# Side-chain swaps in an antibody against an IS402-like domain protein

The target was an insertion element IS402-like domain-containing protein from Pseudomonadota, possibly a single domain of it. The site spanned helices and loops, combining tryptophans and other hydrophobic residues with many arginines.

Target sequence: MLTEAQWAVLAPLLEGCRPRGKTQPHDLKRTVDAILWRHWHDTNWRAVPDQYGPWWMAAQTFIRWSRLGVWEQLLARLESHFEEAGLPVPVIDHDEFAYGGARKKELQDSELQVRQIANMLLSVQQQAAVA

Starting antibody Fv: VH: QVQLVQSGAEVKKPGSSVKVSCKASGGTSDIAFIHWVRQAPGQGLEWMGGIETEFGLIDYNQRFKGRVTITADESTSTAYMELSSLRSEDTAVYYCARMPLDDEDYDALVYWGQGTLVTVSS VL: DIVMTQTPLSLSVTPGQPASISCRSSQSLLPSNSNSFLHWYLQKPGQSPQLLIYFDSNRASGVPDRFSGSGSGTDFTLKISRVEAEDVGVYYCMQQLKPPWTFGQGTKLEIK

Backbone model:
């Protein structure tokens, strides 16, 4: 899902926001790819391709990081990175996206944050601008 | 400090149904990712299915082929497992279990209920 | 379904001695480039299962360091460096890669 260049932008920012667990996730990039894929394509969790690991693991990680404020912090750091690099921050019209049915407000906010993160990273690739 | 408290033991006749409850309490009352595992007397563990309540996702072990129904009521922090068309081989202890949703990095079944004995006898 | 096969099914150990339990899966639990989707549980007499080891080698919170897990792909081992009386119970391996999630038959550990 993310290219090496996109991951190189996101991974350092995410590492500063992630929970301080004793064990690194088995495949952090694959889990992030699954979460971004789901929100970029606006699908249910079961539609996530098997190459990104079990859909339930991605869903659990999304919820966990929502409750820990990871997505909010990550988005803020990514926006700062774009600003420092002189990159435009694309604006998403939230009314254009059907959301995958999170019921609680904080997770609904996190879905919007993840969609914006995905849009920022994929827009960088499409513009061929890697700061 | 998460606690999963299950309903009491039940004695059922073949062909009937049983509905076991699992109430989450303690630090978080969240019933997201509740799974059901059973254990026949003197036997091993068998996964039956699970529910993710935030998105309404349910997964079943096809071995039970439509006999199991897993539901949840978020307003009472309670998950349910109903097993229909009971047979004598369904006699087992039924556990609910949950994955952690806090700052831990492992996606295994960590929190377990005390178990509910269901006896099916004619 | 992925079949999980444990050996031995029963183990009798003198306190202070090591113990080793093997688990073999019918398919690789390492789908691409990460940890195997293999967990170990202990069920003490009259209790619910408790997690010991997750993702083949990581100790769960509160689990003593005398417990260790290792393995690759299809072959996994749980080791107890020095068995204590509190270690009695039935040990299960479990795969969480593909539904239905499946357990091994269990290994009953007893003290001589």
């Amino acid at each position: 899902m993310l290219t090496e260049a996109q991951w190189a932008v996101l991974a350092p920012l995410l590492e500063g926001c992630r929970p301080r667990g004793k064990t690194q996730p088995h495949d952090l990039k694959r889990t992030v790819d699954a979460i971004l894929w789901r929100h970029w394509h606006d699908t249910n969790w079961r539609a996530v391709p098997d190459q990104y690991g079990p859909w339930w693991m991605a869903a659990q990680t999304f919820i966990r990081w929502s409750r820990l404020g990871v997505w909010e912090q990550l988005l803020a750091r990514l926006e700062s990175h774009f600003e420092e690099a002189g990159l435009p921050v694309p604006v998403i019209d939230h009314d254009e996206f059907a959301y995958g049915g999170a019921r609680k407000k904080e997770l609904q906010d996190s879905e919007l944050q993840v969609r914006q993160i995905a849009n920022m990273l994929l827009s960088v690739q499409q513009q061929a601008a890697v700061a | 400090q998460v606690q999963l408290v299950q309903s009491g033991a039940e004695v059922k006749k073949p062909g009937s149904s049983v509905k076991v409850s699992c109430k989450a309490s303690g630090g978080t009352s969240d019933i997201a990712f509740i799974h059901w595992v059973r254990q026949a007397p003197g036997q091993g563990l068998e996964w039956m299915g699970g529910i993710e309540t935030e998105f309404g996702l349910i997964d079943y072990n096809q071995r039970f082929k439509g006999r199991v129904t897993i539901t949840a009521d978020e307003s009472t922090s309670t998950a349910y497992m109903e097993l229909s068309s009971l047979r004598s081989e369904d006699t087992a202890v039924y556990y609910c279990a949950r994955m952690p949703l806090d700052d831990e990095d492992y996606d295994a079944l960590v929190y377990w209920g005390q178990g509910t004995l269901v006896t099916v006898s004619s | 379904d992925i079949v999980m096969t444990q050996t031995p099914l029963s183990l009798s150990v003198t306190p202070g001695q090591p113990a080793s339990i093997s688990c073999r899966s019918s398919q690789s639990l390492l789908p691409s480039n990460s940890n195997s989707f293999l967990h170990w549980y202990l069920q003490k007499p009259g209790q619910s299962p408790q997690l010991l080891i997750y993702f083949d080698s990581n100790r769960a919170s509160g689990v003593p360091d005398r417990f260790s897990g290792s393995g690759s792909g299809t072959d996994f081992t749980l080791k107890i460096s020095r068995v204590e009386a509190e270690d009695v119970g039935v040990y299960y391996c479990m795969q969480q890669l593909k539904p239905p999630w499946t357990f091994g038959q269990g290994t009953k550990l007893e003290i001589k």

All structures and binding effects here were predicted from modelled interfaces, not measured. Numbering runs sequentially along each chain rather than following an antibody scheme. Antibody residues are labelled heavy-chain or light-chain, and unlabelled residues belong to the target. Each trial modified the running best, initially the starting design.

## Glutamate in place of heavy-chain Asp107, phenylalanine in place of light-chain Trp101

These swaps appeared to have no effect on predicted binding and were dropped. The glutamate, in CDR-H3, preserved aspartate's hydrogen bond to Gln60 and salt bridge with Arg64. The phenylalanine, in CDR-L3, lay against Trp56 as the larger ring had.

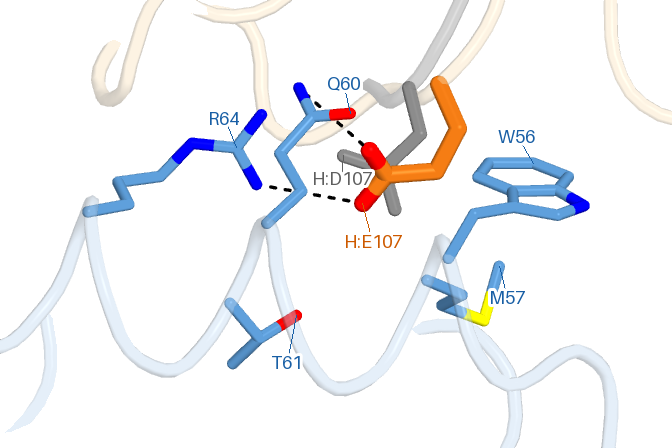
Glutamate (orange) in place of heavy-chain Asp107 (gray), with target residues including Trp56, Gln60 and Arg64 in blue. Throughout, dashed lines are the polar contacts of just the one model drawn; only those that persist from model to model count as bonds in the text.

## Leucine in place of heavy-chain Met99, phenylalanine in place of light-chain Asn33

In the model, this variant looked like neither a better nor a worse binder than the running best, which stood. In CDR-H3, leucine retained methionine's contact with Gln60 but lost Trp56. In CDR-L1, asparagine had only grazed Asp27, and phenylalanine merely brushed Asp27 and Arg30.

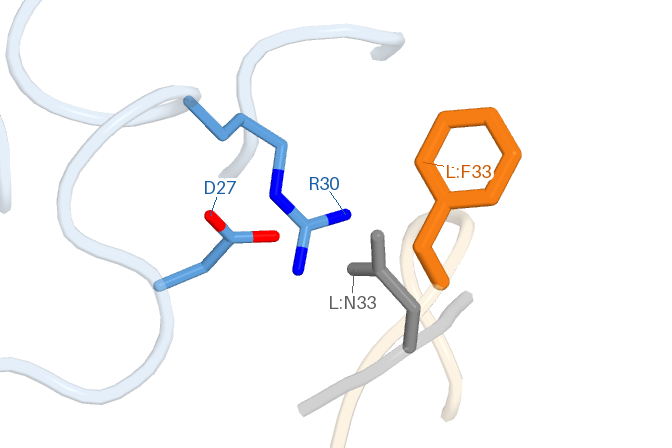
Phenylalanine in place of light-chain Asn33, with target Asp27 and Arg30.

## Tyrosine in place of heavy-chain Asp107

The tyrosine variant was predicted to bind more strongly and became the running best. It gave up the Arg64 salt bridge and Gln60 hydrogen bond, but packed against Trp56, Met57 and Gln60 and hydrogen-bonded to Thr61. Light-chain Pro31 and light-chain Phe37 gained contacts with Arg30 and Trp56, respectively. A broad ring with a polar tip apparently suited this partly hydrophobic surface better than either acid.

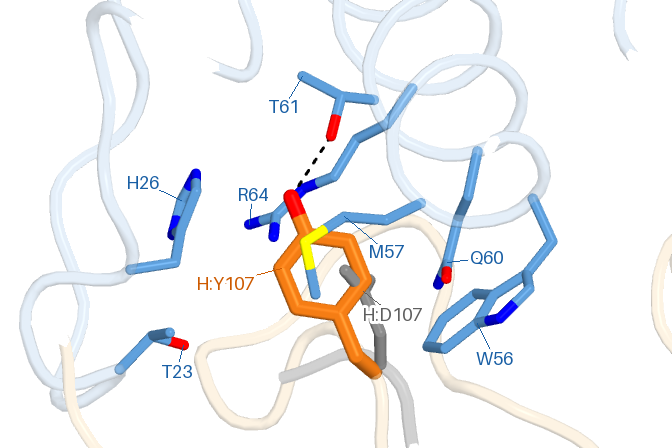
Tyrosine in place of heavy-chain Asp107, with target Trp56, Met57, Gln60, Thr61 and Arg64.

## Phenylalanine in place of light-chain Tyr54, tyrosine in place of light-chain Gln96

Predicted binding held steady, and neither swap was kept. The framework phenylalanine rested against Thr23, which the old ring had only skimmed, and the CDR-L3 tyrosine took over glutamine's contact with Trp56. Light-chain Lys98 gained a salt bridge with Asp50, but heavy-chain Tyr107 and light-chain Phe37 lost Trp56, so gains and losses may have cancelled.

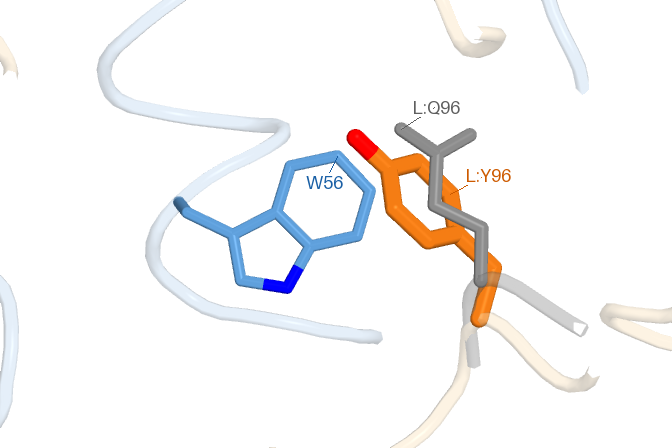
Tyrosine in place of light-chain Gln96, with target Trp56.

## Valine in place of heavy-chain Ala32

Valine appeared to leave computed binding unchanged and was set aside. This CDR-H1 position went from grazing Arg67 to packing against Ile63, while light-chain Pro31 and light-chain Phe37 lost their recently gained contacts.

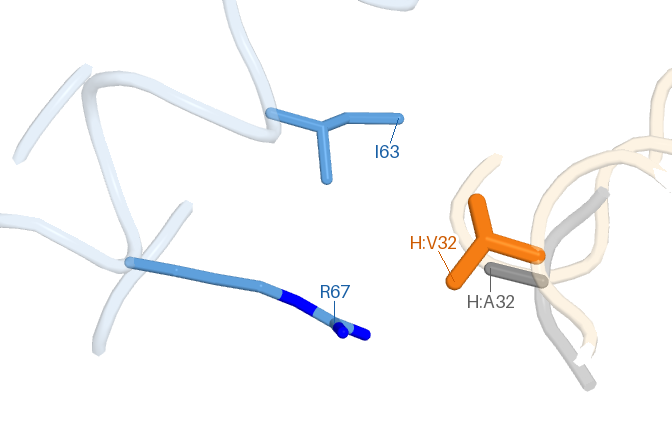
Valine in place of heavy-chain Ala32, with target Ile63 and Arg67.

## Valine in place of heavy-chain Thr53, leucine in place of light-chain Gln96

The modelled variant looked about as good a binder as the running best and was not adopted. In CDR-H2, valine lost threonine's backbone hydrogen bond to Arg103, while heavy-chain Pro100 gained one to Arg64. Leucine met Trp56, as glutamine and tyrosine had, suggesting a tolerant position.

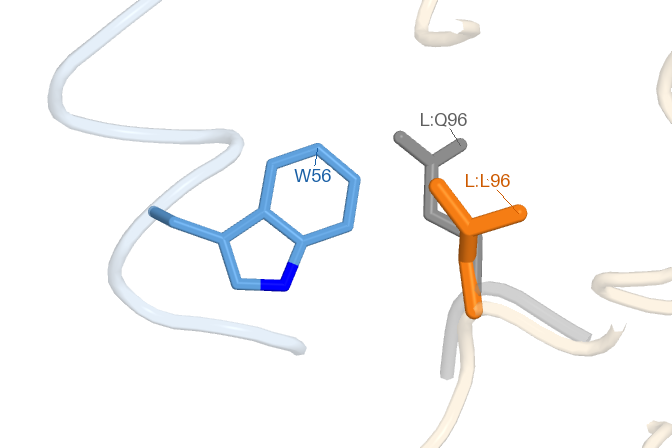
Leucine in place of light-chain Gln96, with target Trp56.

## Isoleucine in place of both heavy-chain Met99 and heavy-chain Tyr106

This variant probably bound more strongly, according to the model, and both swaps were carried forward. Heavy-chain Ile99 kept Gln60 and lost Trp56, like the earlier leucine. Heavy-chain Ile106 made no lasting contact where tyrosine had brushed Gln60 and Arg64.

Nearby, heavy-chain Asp105 gained a salt bridge with Arg18, and the backbone hydrogen bond of heavy-chain Pro100 moved from Gln60 to Arg64. CDR-H3 may have settled differently, but neither swap could be credited alone.

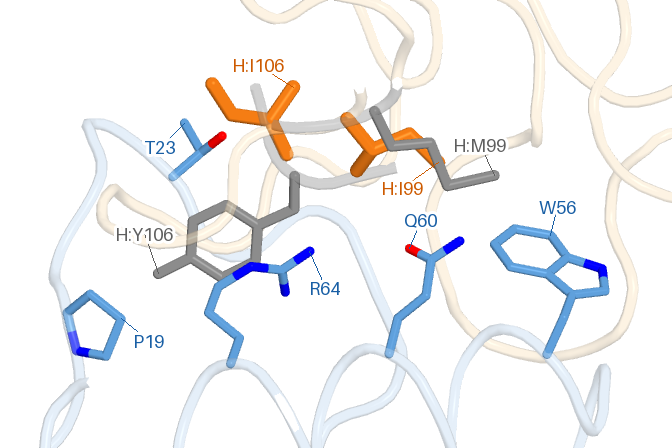
Isoleucines in place of heavy-chain Met99 and heavy-chain Tyr106, with target Trp56, Gln60 and Arg64.

## Asparagine in place of heavy-chain Thr53

With asparagine, computed binding stayed level with the running best, so threonine remained. The backbone hydrogen bond to Arg103 disappeared, as it had with valine, suggesting it was dispensable. Heavy-chain Phe55 picked up Arg103 but left Trp45, Gly101 and Ala102.

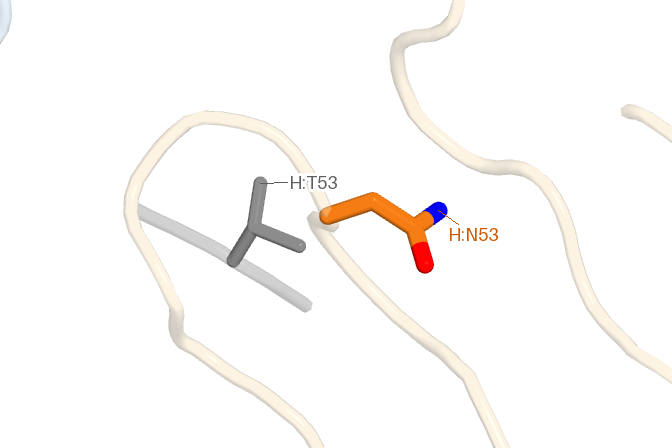
Asparagine in place of heavy-chain Thr53, with no target residue near enough to draw.

## Phenylalanine in place of light-chain Pro99

Phenylalanine appeared to improve predicted binding and joined the running best. Proline had made no stable contact from this CDR-L3 position, whereas the new ring packed against Trp55 and Trp56. Heavy-chain Asp59 also gained contact with Trp55. Covering more of the tryptophans' aromatic surface plausibly explained the gain.

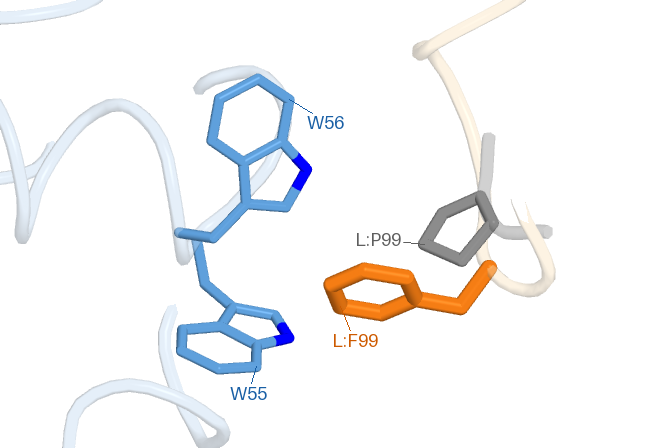
Phenylalanine in place of light-chain Pro99, with target Trp55 and Trp56.

## Valine in place of heavy-chain Ala32, revisited

On this new background, the valine variant looked like neither a better nor a worse binder in the model, and alanine stayed. Valine again reached Ile63, but heavy-chain Asp105 lost its salt bridges with Arg18 and Arg64.

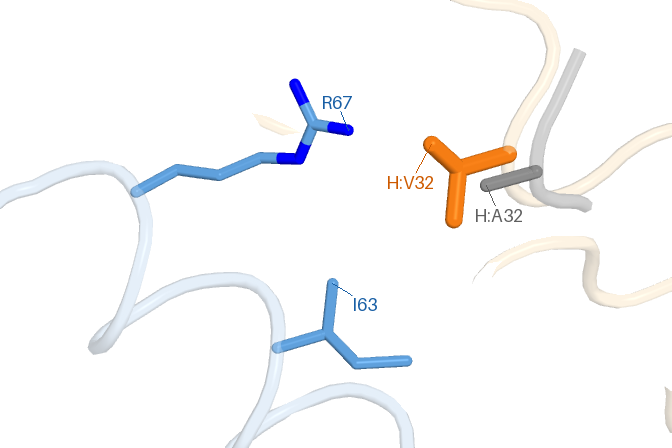
Valine in place of heavy-chain Ala32, with target Ile63 and Arg67.

## Valine in place of heavy-chain Ala32, leucine in place of light-chain Pro31

This variant was expected to bind about as strongly as the running best and was not kept. Valine met Ile63 once more. In CDR-L1, leucine preserved proline's backbone hydrogen bond to Arg30 but packed against Met57 instead of Arg30.

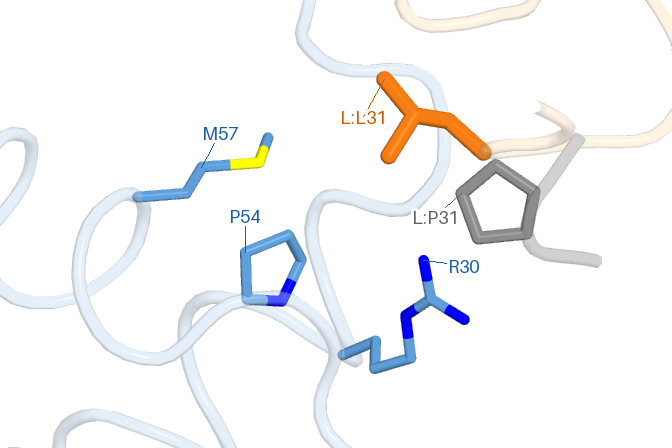
Leucine in place of light-chain Pro31, with target Arg30, Pro54 and Met57.

## Tyrosine in place of heavy-chain Ala32, leucine in place of light-chain Phe55

Predicted binding deteriorated versus the running best, and the pair was discarded. Tyrosine packed against and hydrogen-bonded to Arg67, which alanine had scarcely reached. However, the CDR-L2 leucine lost phenylalanine's contact with Pro25, and heavy-chain Phe55 lost Gly101 and Glu111. Either the added bulk or the missing ring could have been responsible.

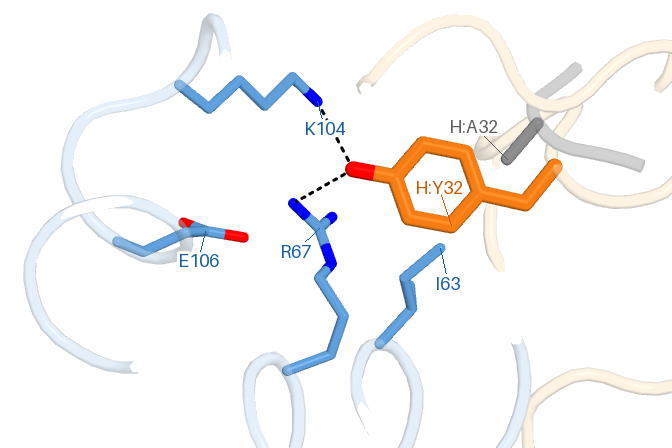
Tyrosine in place of heavy-chain Ala32, with target Ile63, Arg67, Lys104 and Glu106.

## Proline in place of heavy-chain Leu57

Proline appeared to impair modelled binding and was rejected. Leucine had lain against Trp45 and Trp55, whereas proline offered only a backbone hydrogen bond to Arg46. Its CDR-H2 neighbours lost backbone hydrogen bonds to Arg103 and packing against Phe62. Proline's rigid ring may have distorted the loop as well as uncovering the tryptophans.

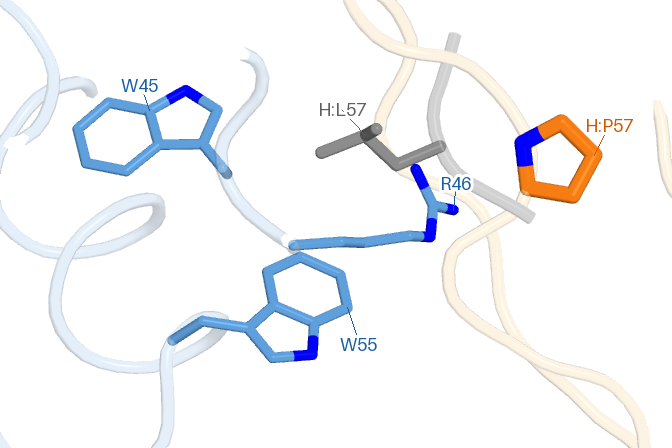
Proline in place of heavy-chain Leu57, with target Trp45, Arg46 and Trp55.

## Aspartate in place of heavy-chain Glu54, proline in place of light-chain Phe99

The modelled variant looked like a worse binder than the running best and was dropped. In CDR-H2, aspartate kept glutamate's contacts and added salt bridges with Arg67 and Lys104. Restoring proline forfeited the packing against Trp55 and Trp56. That reversal was the likelier cause, since the opposite swap had helped on its own.

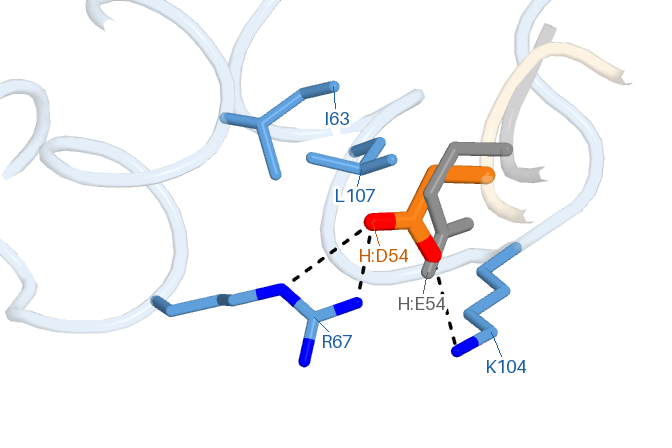
Aspartate in place of heavy-chain Glu54, with target Ile63, Arg67, Lys104 and Leu107.

## Tyrosine in place of heavy-chain Asp102

The tyrosine variant was predicted to bind about as strongly, leaving the running best unchanged. In CDR-H3, aspartate had only brushed Arg64, while tyrosine reached Leu68. Heavy-chain Asp103 lost Pro19 and heavy-chain Asp105 lost its Arg64 salt bridge, perhaps offsetting the new packing.

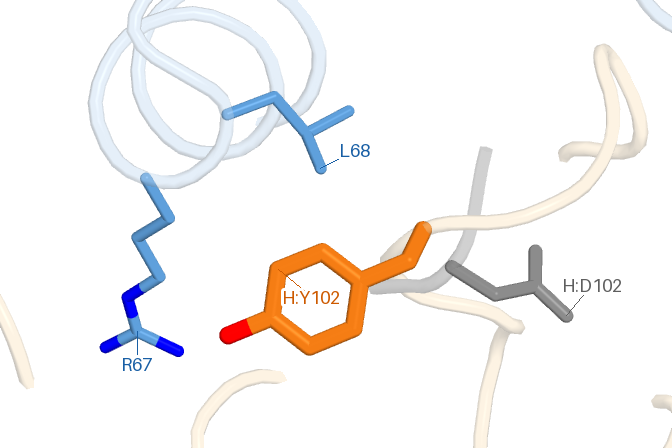
Tyrosine in place of heavy-chain Asp102, with target Arg67 and Leu68.

## The resulting design and the target's preferences

The overall best carried heavy-chain Ile99, heavy-chain Ile106, heavy-chain Tyr107 and light-chain Phe99. It was predicted to bind far better than the start, with moderate confidence in the modelled interface.

Final sequence: VH: QVQLVQSGAEVKKPGSSVKVSCKASGGTSDIAFIHWVRQAPGQGLEWMGGIETEFGLIDYNQRFKGRVTITADESTSTAYMELSSLRSEDTAVYYCARIPLDDEDIYALVYWGQGTLVTVSS VL: DIVMTQTPLSLSVTPGQPASISCRSSQSLLPSNSNSFLHWYLQKPGQSPQLLIYFDSNRASGVPDRFSGSGSGTDFTLKISRVEAEDVGVYYCMQQLKFPWTFGQGTKLEIK

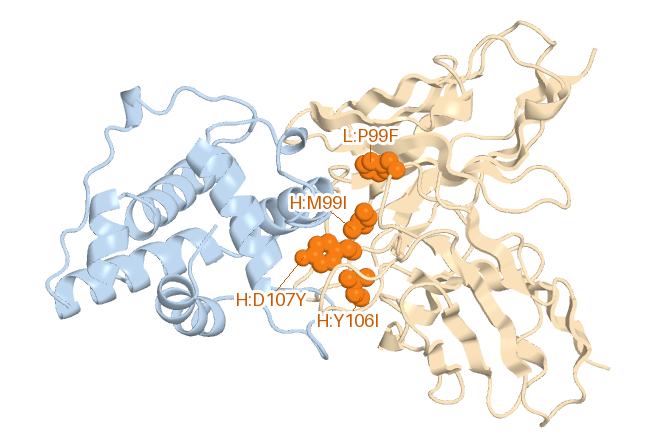
The final complex, with the target pale blue, the antibody pale orange and the changed side chains as orange spheres.

The predictions favored aromatic cover for the helical surface from Trp55 to Thr61: tyrosine at heavy-chain 107 for packing and a hydrogen bond, and phenylalanine at light-chain 99 against the tryptophans. Isoleucines at heavy-chain 99 and 106 were favored as a pair.

Hydrophobic heavy-chain Phe55 and heavy-chain Leu57 carried the patch around Trp45. Aspartates at heavy-chain 30, 59 and 105 paired with target arginines, although these and heavy-chain Phe55 were never varied.

The predictions argued against proline at heavy-chain 57 or light-chain 99, and against combining tyrosine at heavy-chain 32 with leucine at light-chain 55. Extra packing against Ile63 or Leu68, accompanied by losses elsewhere, brought no predicted benefit.